A phenylalanine on one strand of the target, a SWIM-type domain-containing protein from Methanonatronarchaeia, lay at the center of the site, where two helices of an 84-residue minibinder met it. All structures and outcomes here were a model's predictions, and none was measured in a laboratory.

Target sequence: MTGGTDLPEIEEDVVELYGKRGKKAVRGVRRDCVKKYRDFWVVVGSKDHIVINDSFCDCEDYLYEVSSVNSDVEYCWHAIAVRLAKMTGRYSEVDAWYHEIQDLL

Starting binder: NRIAEYLLSSEFEKEMEEAIKEVKDKKEAQRVRKLFNDAVEIAKDMSDANSGIFKYIFKIIYKALQNSSPRVLELIEKLIKMAQ

In silico complex, binder last:
Amino acid sequence: MTGGTDLPEIEEDVVELYGKRGKKAVRGVRRDCVKKYRDFWVVVGSKDHIVINDSFCDCEDYLYEVSSVNSDVEYCWHAIAVRLAKMTGRYSEVDAWYHEIQDLL
Amino acid sequence: NRIAEYLLSSEFEKEMEEAIKEVKDKKEAQRVRKLFNDAVEIAKDMSDANSGIFKYIFKIIYKALQNSSPRVLELIEKLIKMAQ
Repeated sequence: MTGGTDLPEIEEDVVELYGKRGKKAVRGVRRDCVKKYRDFWVVVGSKDHIVINDSFCDCEDYLYEVSSVNSDVEYCWHAIAVRLAKMTGRYSEVDAWYHEIQDLL
Repeated sequence: NRIAEYLLSSEFEKEMEEAIKEVKDKKEAQRVRKLFNDAVEIAKDMSDANSGIFKYIFKIIYKALQNSSPRVLELIEKLIKMAQ
């Protein structure tokens, strides 16, 4: 399995594009905090957050900053981390579907 | 699935637009539209999405929009019910 690009090669561009959120995302990917489920993603942090469709997240940053039309914020750091994880192949896999574990989330 | 088909329908688009018209604050109306459109994009992009994922998405959106107009909240409640 390959992502085609590795994290050190793109880190500077990610930080330039996304700032602090980019820094958090790079750190999250480096620390193996991105988990791929069969039909959704989880980013592990001080709280764990679900990412859907590489953009929707249940975190407050997504729901209040990313959703605001006055903000230049395109993605929360969790969504950036999932996108980086997919590009670099750097993630752990969990063999479960949402419907199998929805009561634990 | 049923909820994904509804989200992609002209009927939903009309109901969404009617609900958003009742949101007095223009910035909040745009935020409401953004969140609904993100759900529509999930319906377009995810062949494996099931009703449970949509139910979760709409519960989160409901929480995010809990101070919005009654018609917006009623539409979200309908979506949650349709998702299960």

Binder helix 4 lay across target I52, F56, D58 and L63, while helix 3 ran from target V69 past Y62 to N53. Each step mutated the baseline, the best design up to that point. Residues belong to the binder unless marked as the target's.

## Step 1

E41Q, K55A and I60V together made the binder, by prediction, more potent than the starting design. V60 kept isoleucine's contacts with target F56, D58 and L63 using a smaller branched side chain. Q41 still only grazed target N53, and position 55 stayed out of steady contact. The contacts did not explain the gain, but all three mutations entered the baseline.

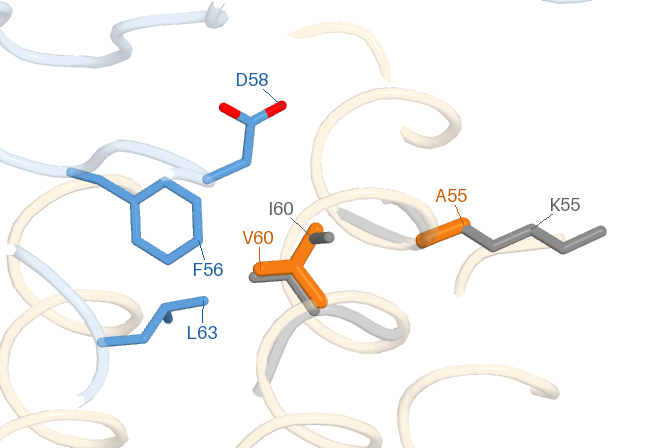
I60V and K55A are shown with target F56, D58 and L63, with old side chains gray, new ones orange and target residues blue. Dashes in these pictures mark polar contacts in a single prediction; the description keeps to bonds found in a majority of the models.

## Step 2

For the Q41M, M46D, V60A variant, predicted affinity fell. M46 had rested against target I52 and N53, whereas the short, charged aspartate made no lasting contact. A60 scarcely reached target F56, D58 and L63, and position 41 remained marginal. Lost nonpolar packing was a plausible cause, and the baseline was kept.

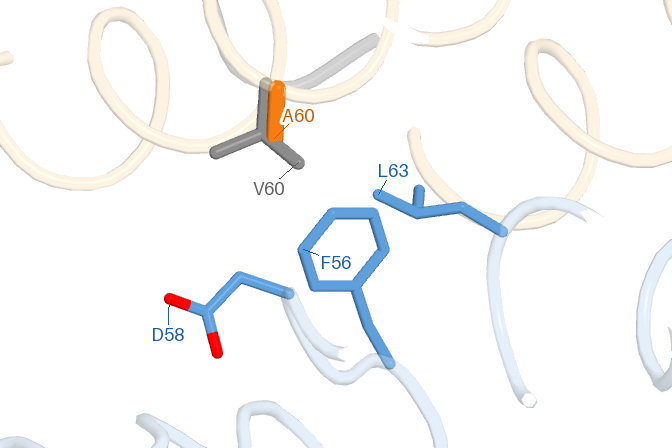
V60A is shown with target F56, D58 and L63.

## Step 3

L35K, N50G and V60A probably left predicted binding about as tight as before. L35 had leaned on target Y62 and S67, while K35 hydrogen-bonded to the backbone of target Y62, L63 and V66. R31 moved its backbone bond from target L63 to Y64. The new bonds may have offset thinner contact at A60 and G50. The baseline stood.

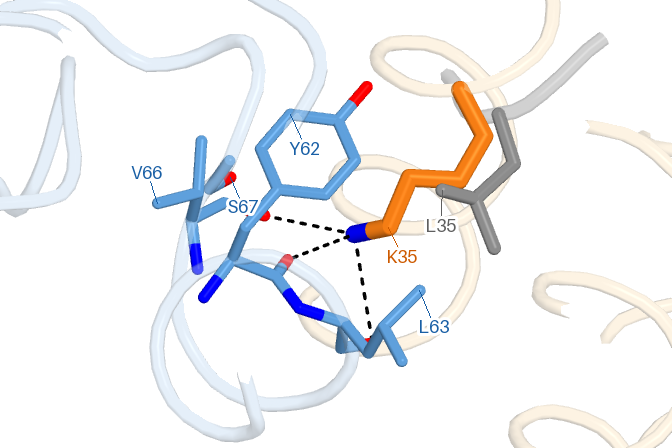
L35K is shown with target Y62, L63, V66 and S67.

## Step 4

Q30L, I53V and A64V made modelled binding much weaker and were discarded. L30 still met target V69, V53 kept target I52 and Y98 but lost D39, and V64 added target Y64 to its contact with L63. Valine suits a helix less well than alanine, but these modest contact changes did not account for so large a drop.

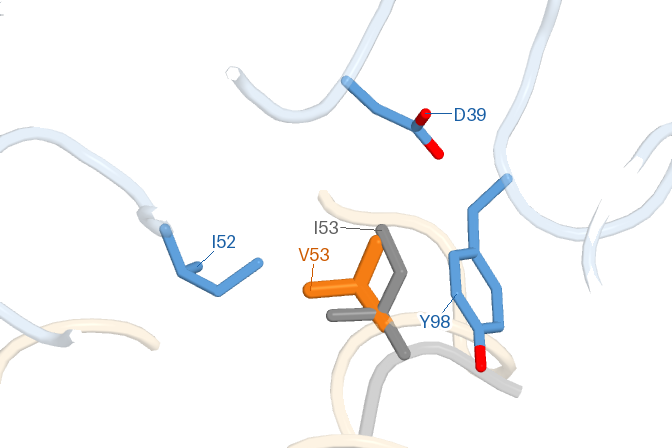
I53V is shown with target D39, I52 and Y98.

## Step 5

The predicted effect of R31T, D45R and K63M on affinity was strongly detrimental. R31 had hydrogen-bonded to target S67 and the L63 backbone, while the short threonine only lay against S67. R45 lost aspartate's hydrogen bond to target N53, and position 63 stayed peripheral. Losing polar anchors at both ends of helix 3 may have caused the decline, and nothing was retained.

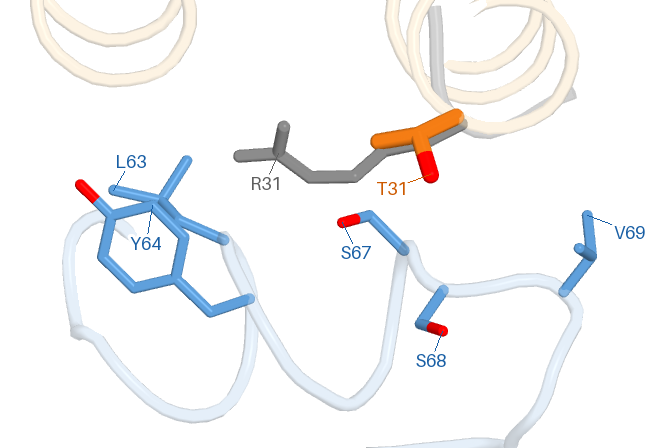
R31T is shown with target L63, Y64, S67, S68 and V69.

## Step 6

Q30T, N50S and I53P rendered the binder less potent in the model, so the baseline held. T30 kept target V69, S50 lost a faint contact, and P53 lost target D39. M46 also came away from target I52 and N53, suggesting that the rigid proline or the serine had altered the loop before helix 4.

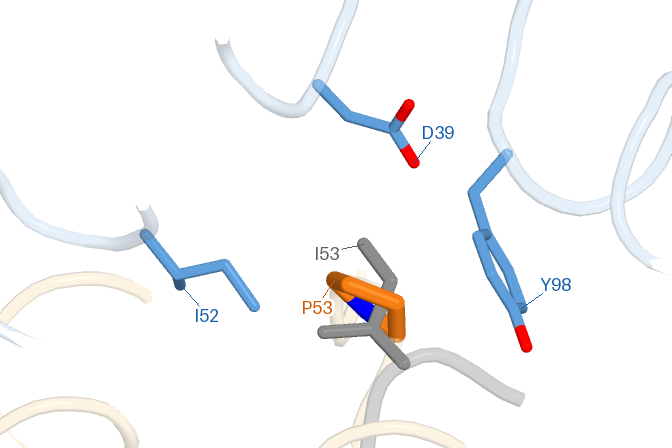
I53P is shown with target D39, I52 and Y98.

## Step 7

With Q30I, D38L and G52I, computed affinity dropped, and the variant was set aside. I30 still touched target V69. L38 traded a hydrogen bond to target Y62 for packing against F56 and Y62, and I52 reached target Y98, Q102 and L105, where glycine had only brushed Y98. The added nonpolar contact perhaps failed to repay the lost bond and the separation of L35 from target Y62.

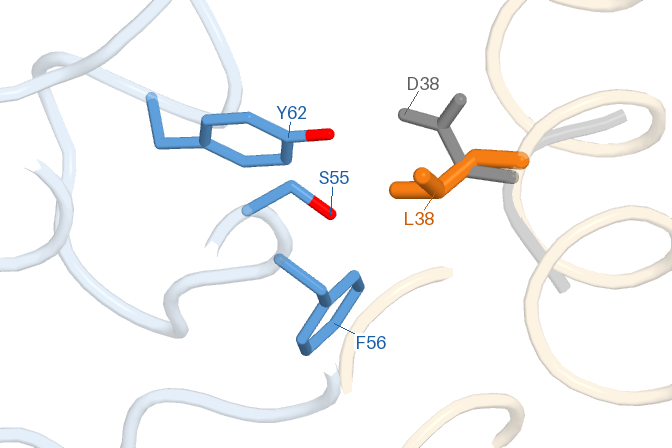
D38L is shown with target S55, F56 and Y62.

## Step 8

K27V, M46Y and N50H were predicted to leave the binder holding the target less tightly. Y46 met target I52 and N53 as methionine had, H50 settled against target H99, and position 27 remained at the fringe. The contacts offered no clear reason for the loss, and the baseline was unchanged.

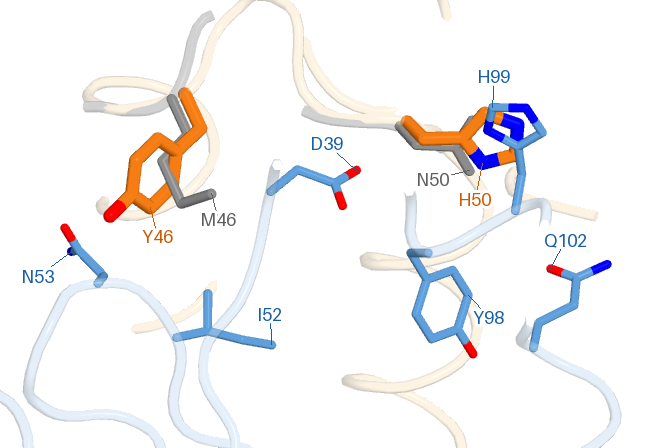
M46Y and N50H are shown with target D39, I52, N53, Y98, H99 and Q102.

## Step 9

K34S, I42F and Y56L weakened predicted binding sharply and were dropped. L56 stayed among target I50, I52 and Y98 but, lacking a polar group, lost tyrosine's hydrogen bond to target D58. F42 lost target F56, and S34 bonded to the target S67 backbone as packing along helix 3 thinned. The missing bond to target D58 was one likely contributor.

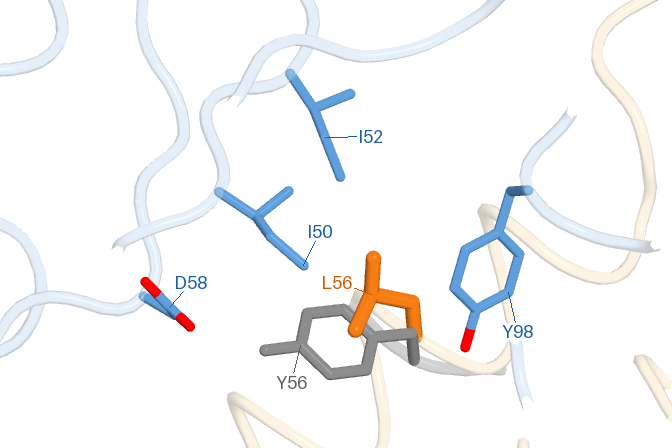
Y56L is shown with target I50, I52, D58 and Y98.

## Step 10

The expected effect of R31K, V60K and A64V on affinity was unfavorable, and the baseline remained. K31 kept the positive charge but none of arginine's hydrogen bonds, suggesting that charge alone was insufficient. K60 lost target F56 and put a charge beside a largely nonpolar patch. V64 again added contact with target Y64.

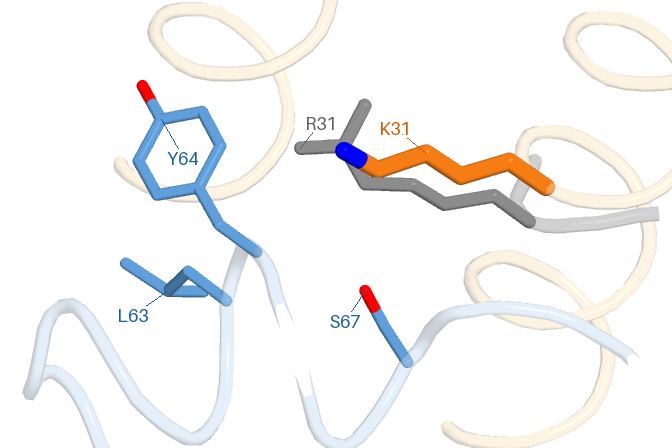
R31K is shown with target L63, Y64 and S67.

## Step 11

I42F, I53N and I61F left the binder about equally potent by prediction. The binder shifted, bringing F42 against target F40 and I52, and N53 against target D39, F40 and H99, while F61 stayed on target F56. D45 lost target N53, but the D38 backbone bonded to it. These exchanges apparently balanced, and the baseline was kept.

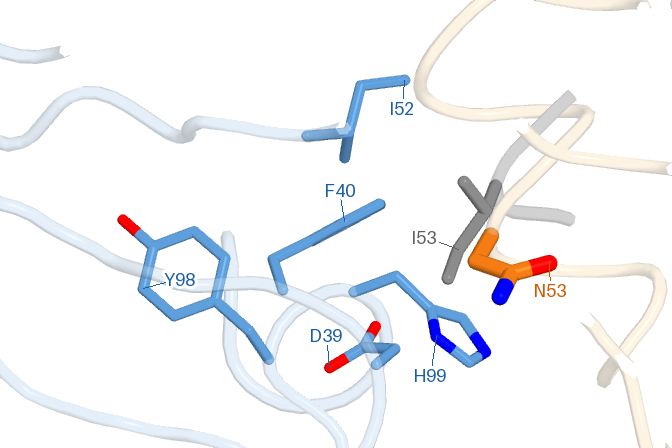
I53N is shown with target D39, F40, I52, Y98 and H99.

## Step 12

For the K34L, I42V, I53V variant, modelled affinity declined. L34 moved from target S67 to S68, the shorter V42 no longer reached target F56, and V53 lost target Y98. L35 also parted from target Y62. Looser packing on these aromatic rings may have been responsible, and no mutation was kept.

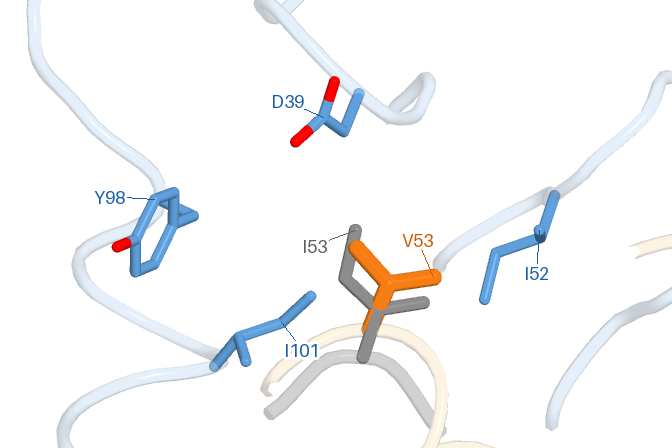
I53V is shown with target D39, I52, Y98 and I101.

## Step 13

R31W, K34W and I53V probably left predicted binding roughly level, and the baseline stayed. W31 reproduced arginine's hydrogen bonds to target S67 and the L63 backbone, suggesting that an uncharged ring with a donor could serve here. W34 spread from target S67 onto Y62 and V66, while V53 lost target D39.

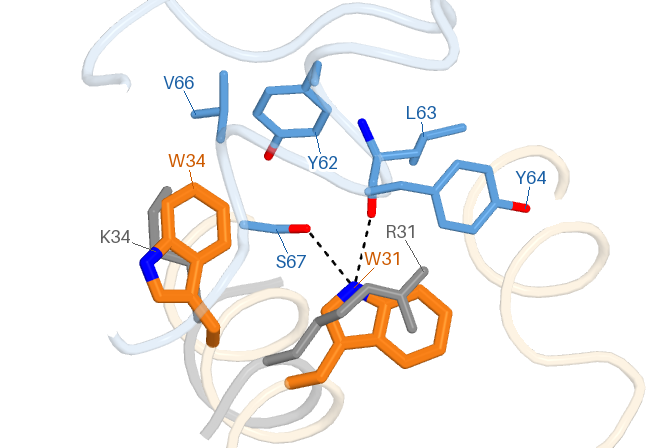
R31W and K34W are shown with target Y62, L63, Y64, V66 and S67.

## Step 14

R31L, V60L and I61F made computed binding far weaker and were rejected. Leucine has no side-chain donor, and L31 kept only packing against target S67. L60 and A64 both lost target L63, while F61 stayed on target F56. With the bond from position 31 also gone, the grip around target L63 appeared to have failed.

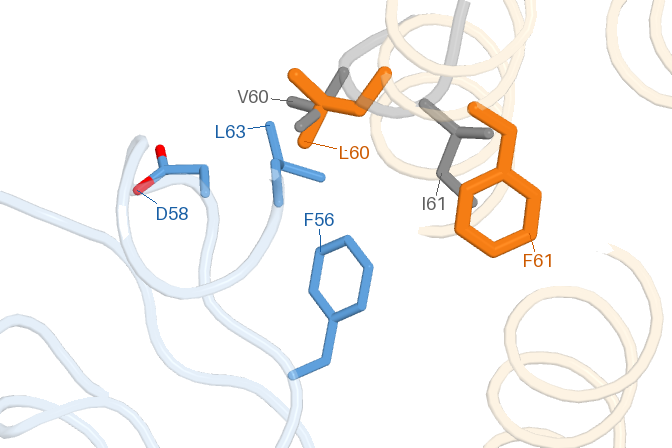
V60L and I61F are shown with target F56, D58 and L63.

## Step 15

The predicted effect of Q30T, I53P and Y56F on affinity was negative, leaving the baseline in place. F56 of the binder preserved tyrosine's packing but, without the hydroxyl, could not bond to target D58. T30 and P53 behaved as in step 6, and M46 again detached, so the hydroxyl's own contribution could not be separated.

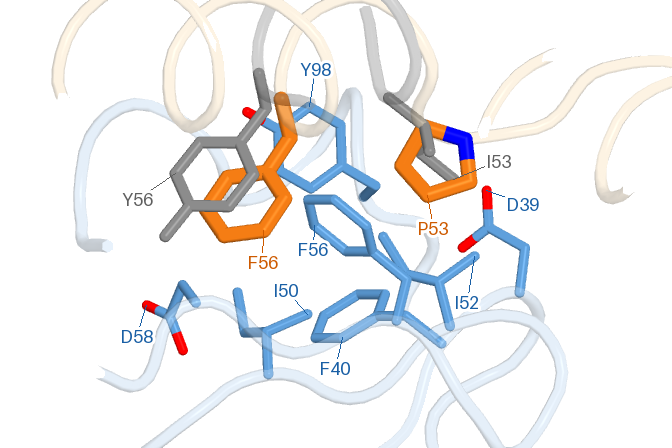
Y56F and I53P are shown with target D39, F40, I50, I52, F56, D58 and Y98.

## Step 16

E13R, R31Y and F36Y rendered the binder more potent in the model and were carried into the baseline. Y31 kept the hydrogen bond to the target L63 backbone and packed against that residue, though it no longer bonded to target S67. K34 gained bonds to target Y62 and S67, and D38 reached target F56, while L35 withdrew and I53 lost target I52. Helix 3 may have seated better, but R13 and Y36, neither in steady contact, could have contributed indirectly.

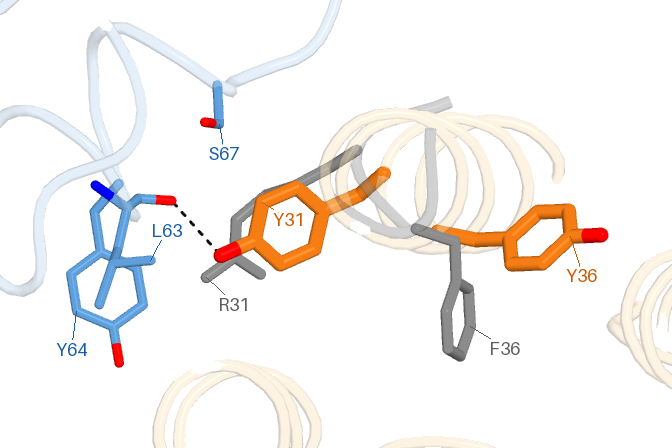
R31Y and F36Y are shown with target L63, Y64 and S67.

## Step 17

For the I53H, I57W, V60F variant, predicted affinity fell steeply, and the baseline was retained. The original side chains had covered target D39, Y98, I52, F56, D58 and L63. The model could not place the variant reliably, so its contacts were unknown. Three rings on one face of helix 4 may have been too bulky.

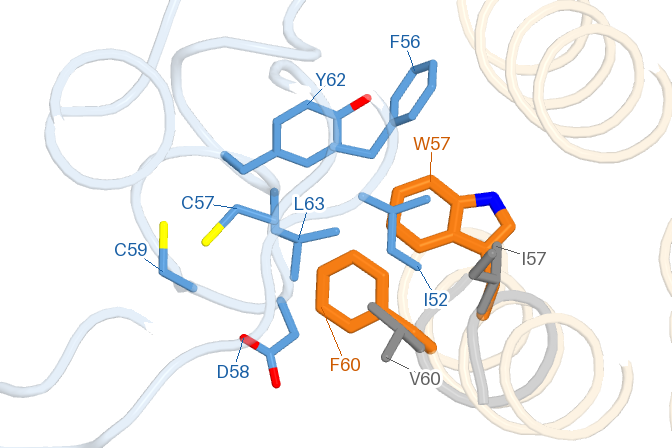
V60F and I57W are shown with target I52, F56, C57, D58, C59, Y62 and L63.

## Step 18

I53V, Y56H and K63R were predicted to leave binding about as tight, and were not adopted. H56 kept the hydrogen bond to target D58 and added one to target Y98, so histidine seemed able to fill tyrosine's polar role. V53 moved from target D39 and Y98 to F40 and I52, and R63 only skimmed target D58.

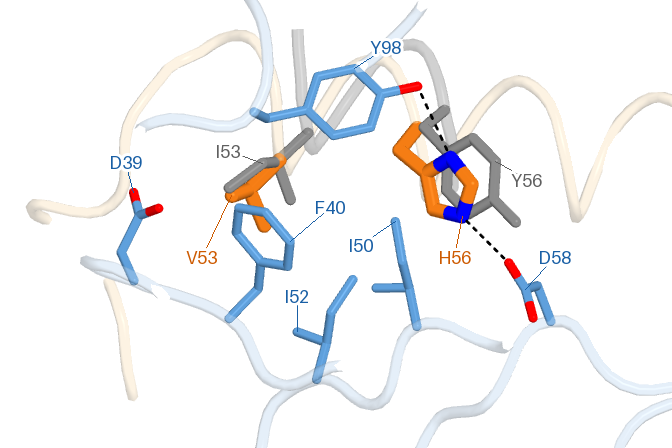
Y56H and I53V are shown with target D39, F40, I50, I52, D58 and Y98.

## Final design and site preferences

The best design came from step 16 and carried E13R, R31Y, F36Y, E41Q, K55A and I60V. Its interface was modelled with confidence, and its predicted binding was far stronger than that of the starting design.

Final binder: NRIAEYLLSSEFRKEMEEAIKEVKDKKEAQYVRKLYNDAVQIAKDMSDANSGIFAYIFKVIYKALQNSSPRVLELIEKLIKMAQ

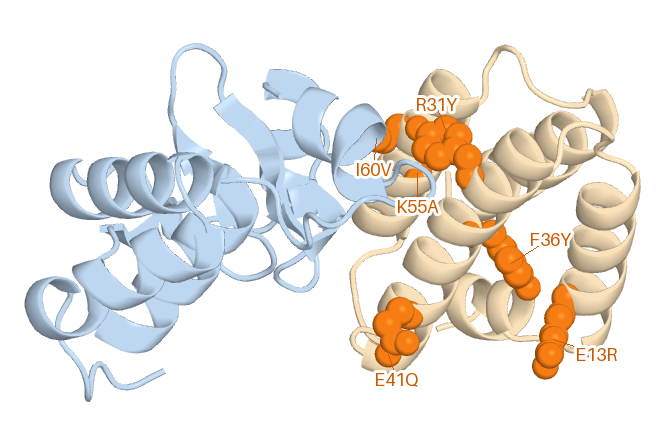
The final complex is shown with the target pale blue, the binder pale orange and side chains that differ from the start as orange spheres.

Because mutations came in groups, each preference was an inference. The predictions favored aliphatic side chains at 42, 57, 60 and 61 around target F56, with valine at 60, a small alanine at 64 against target L63, and methionine at 46 beside target I52. Position 53 tolerated valine or asparagine in some combinations.

Around this core, the predictions favored hydrogen bonds. Position 31 fared best with a large donor able to reach the target backbone at L63, as tyrosine, arginine and tryptophan did. Position 56 suited a polar ring, tyrosine or histidine, facing target D58. The best design also kept K34 and D38 bonded to target Y62, and D45 to target N53.

The predictions disfavored variants with threonine, leucine or lysine at 31, a nonpolar residue at 38 or 56, proline at 53, valine at 64, lysine or leucine at 60, or several bulky rings crowded onto helix 4.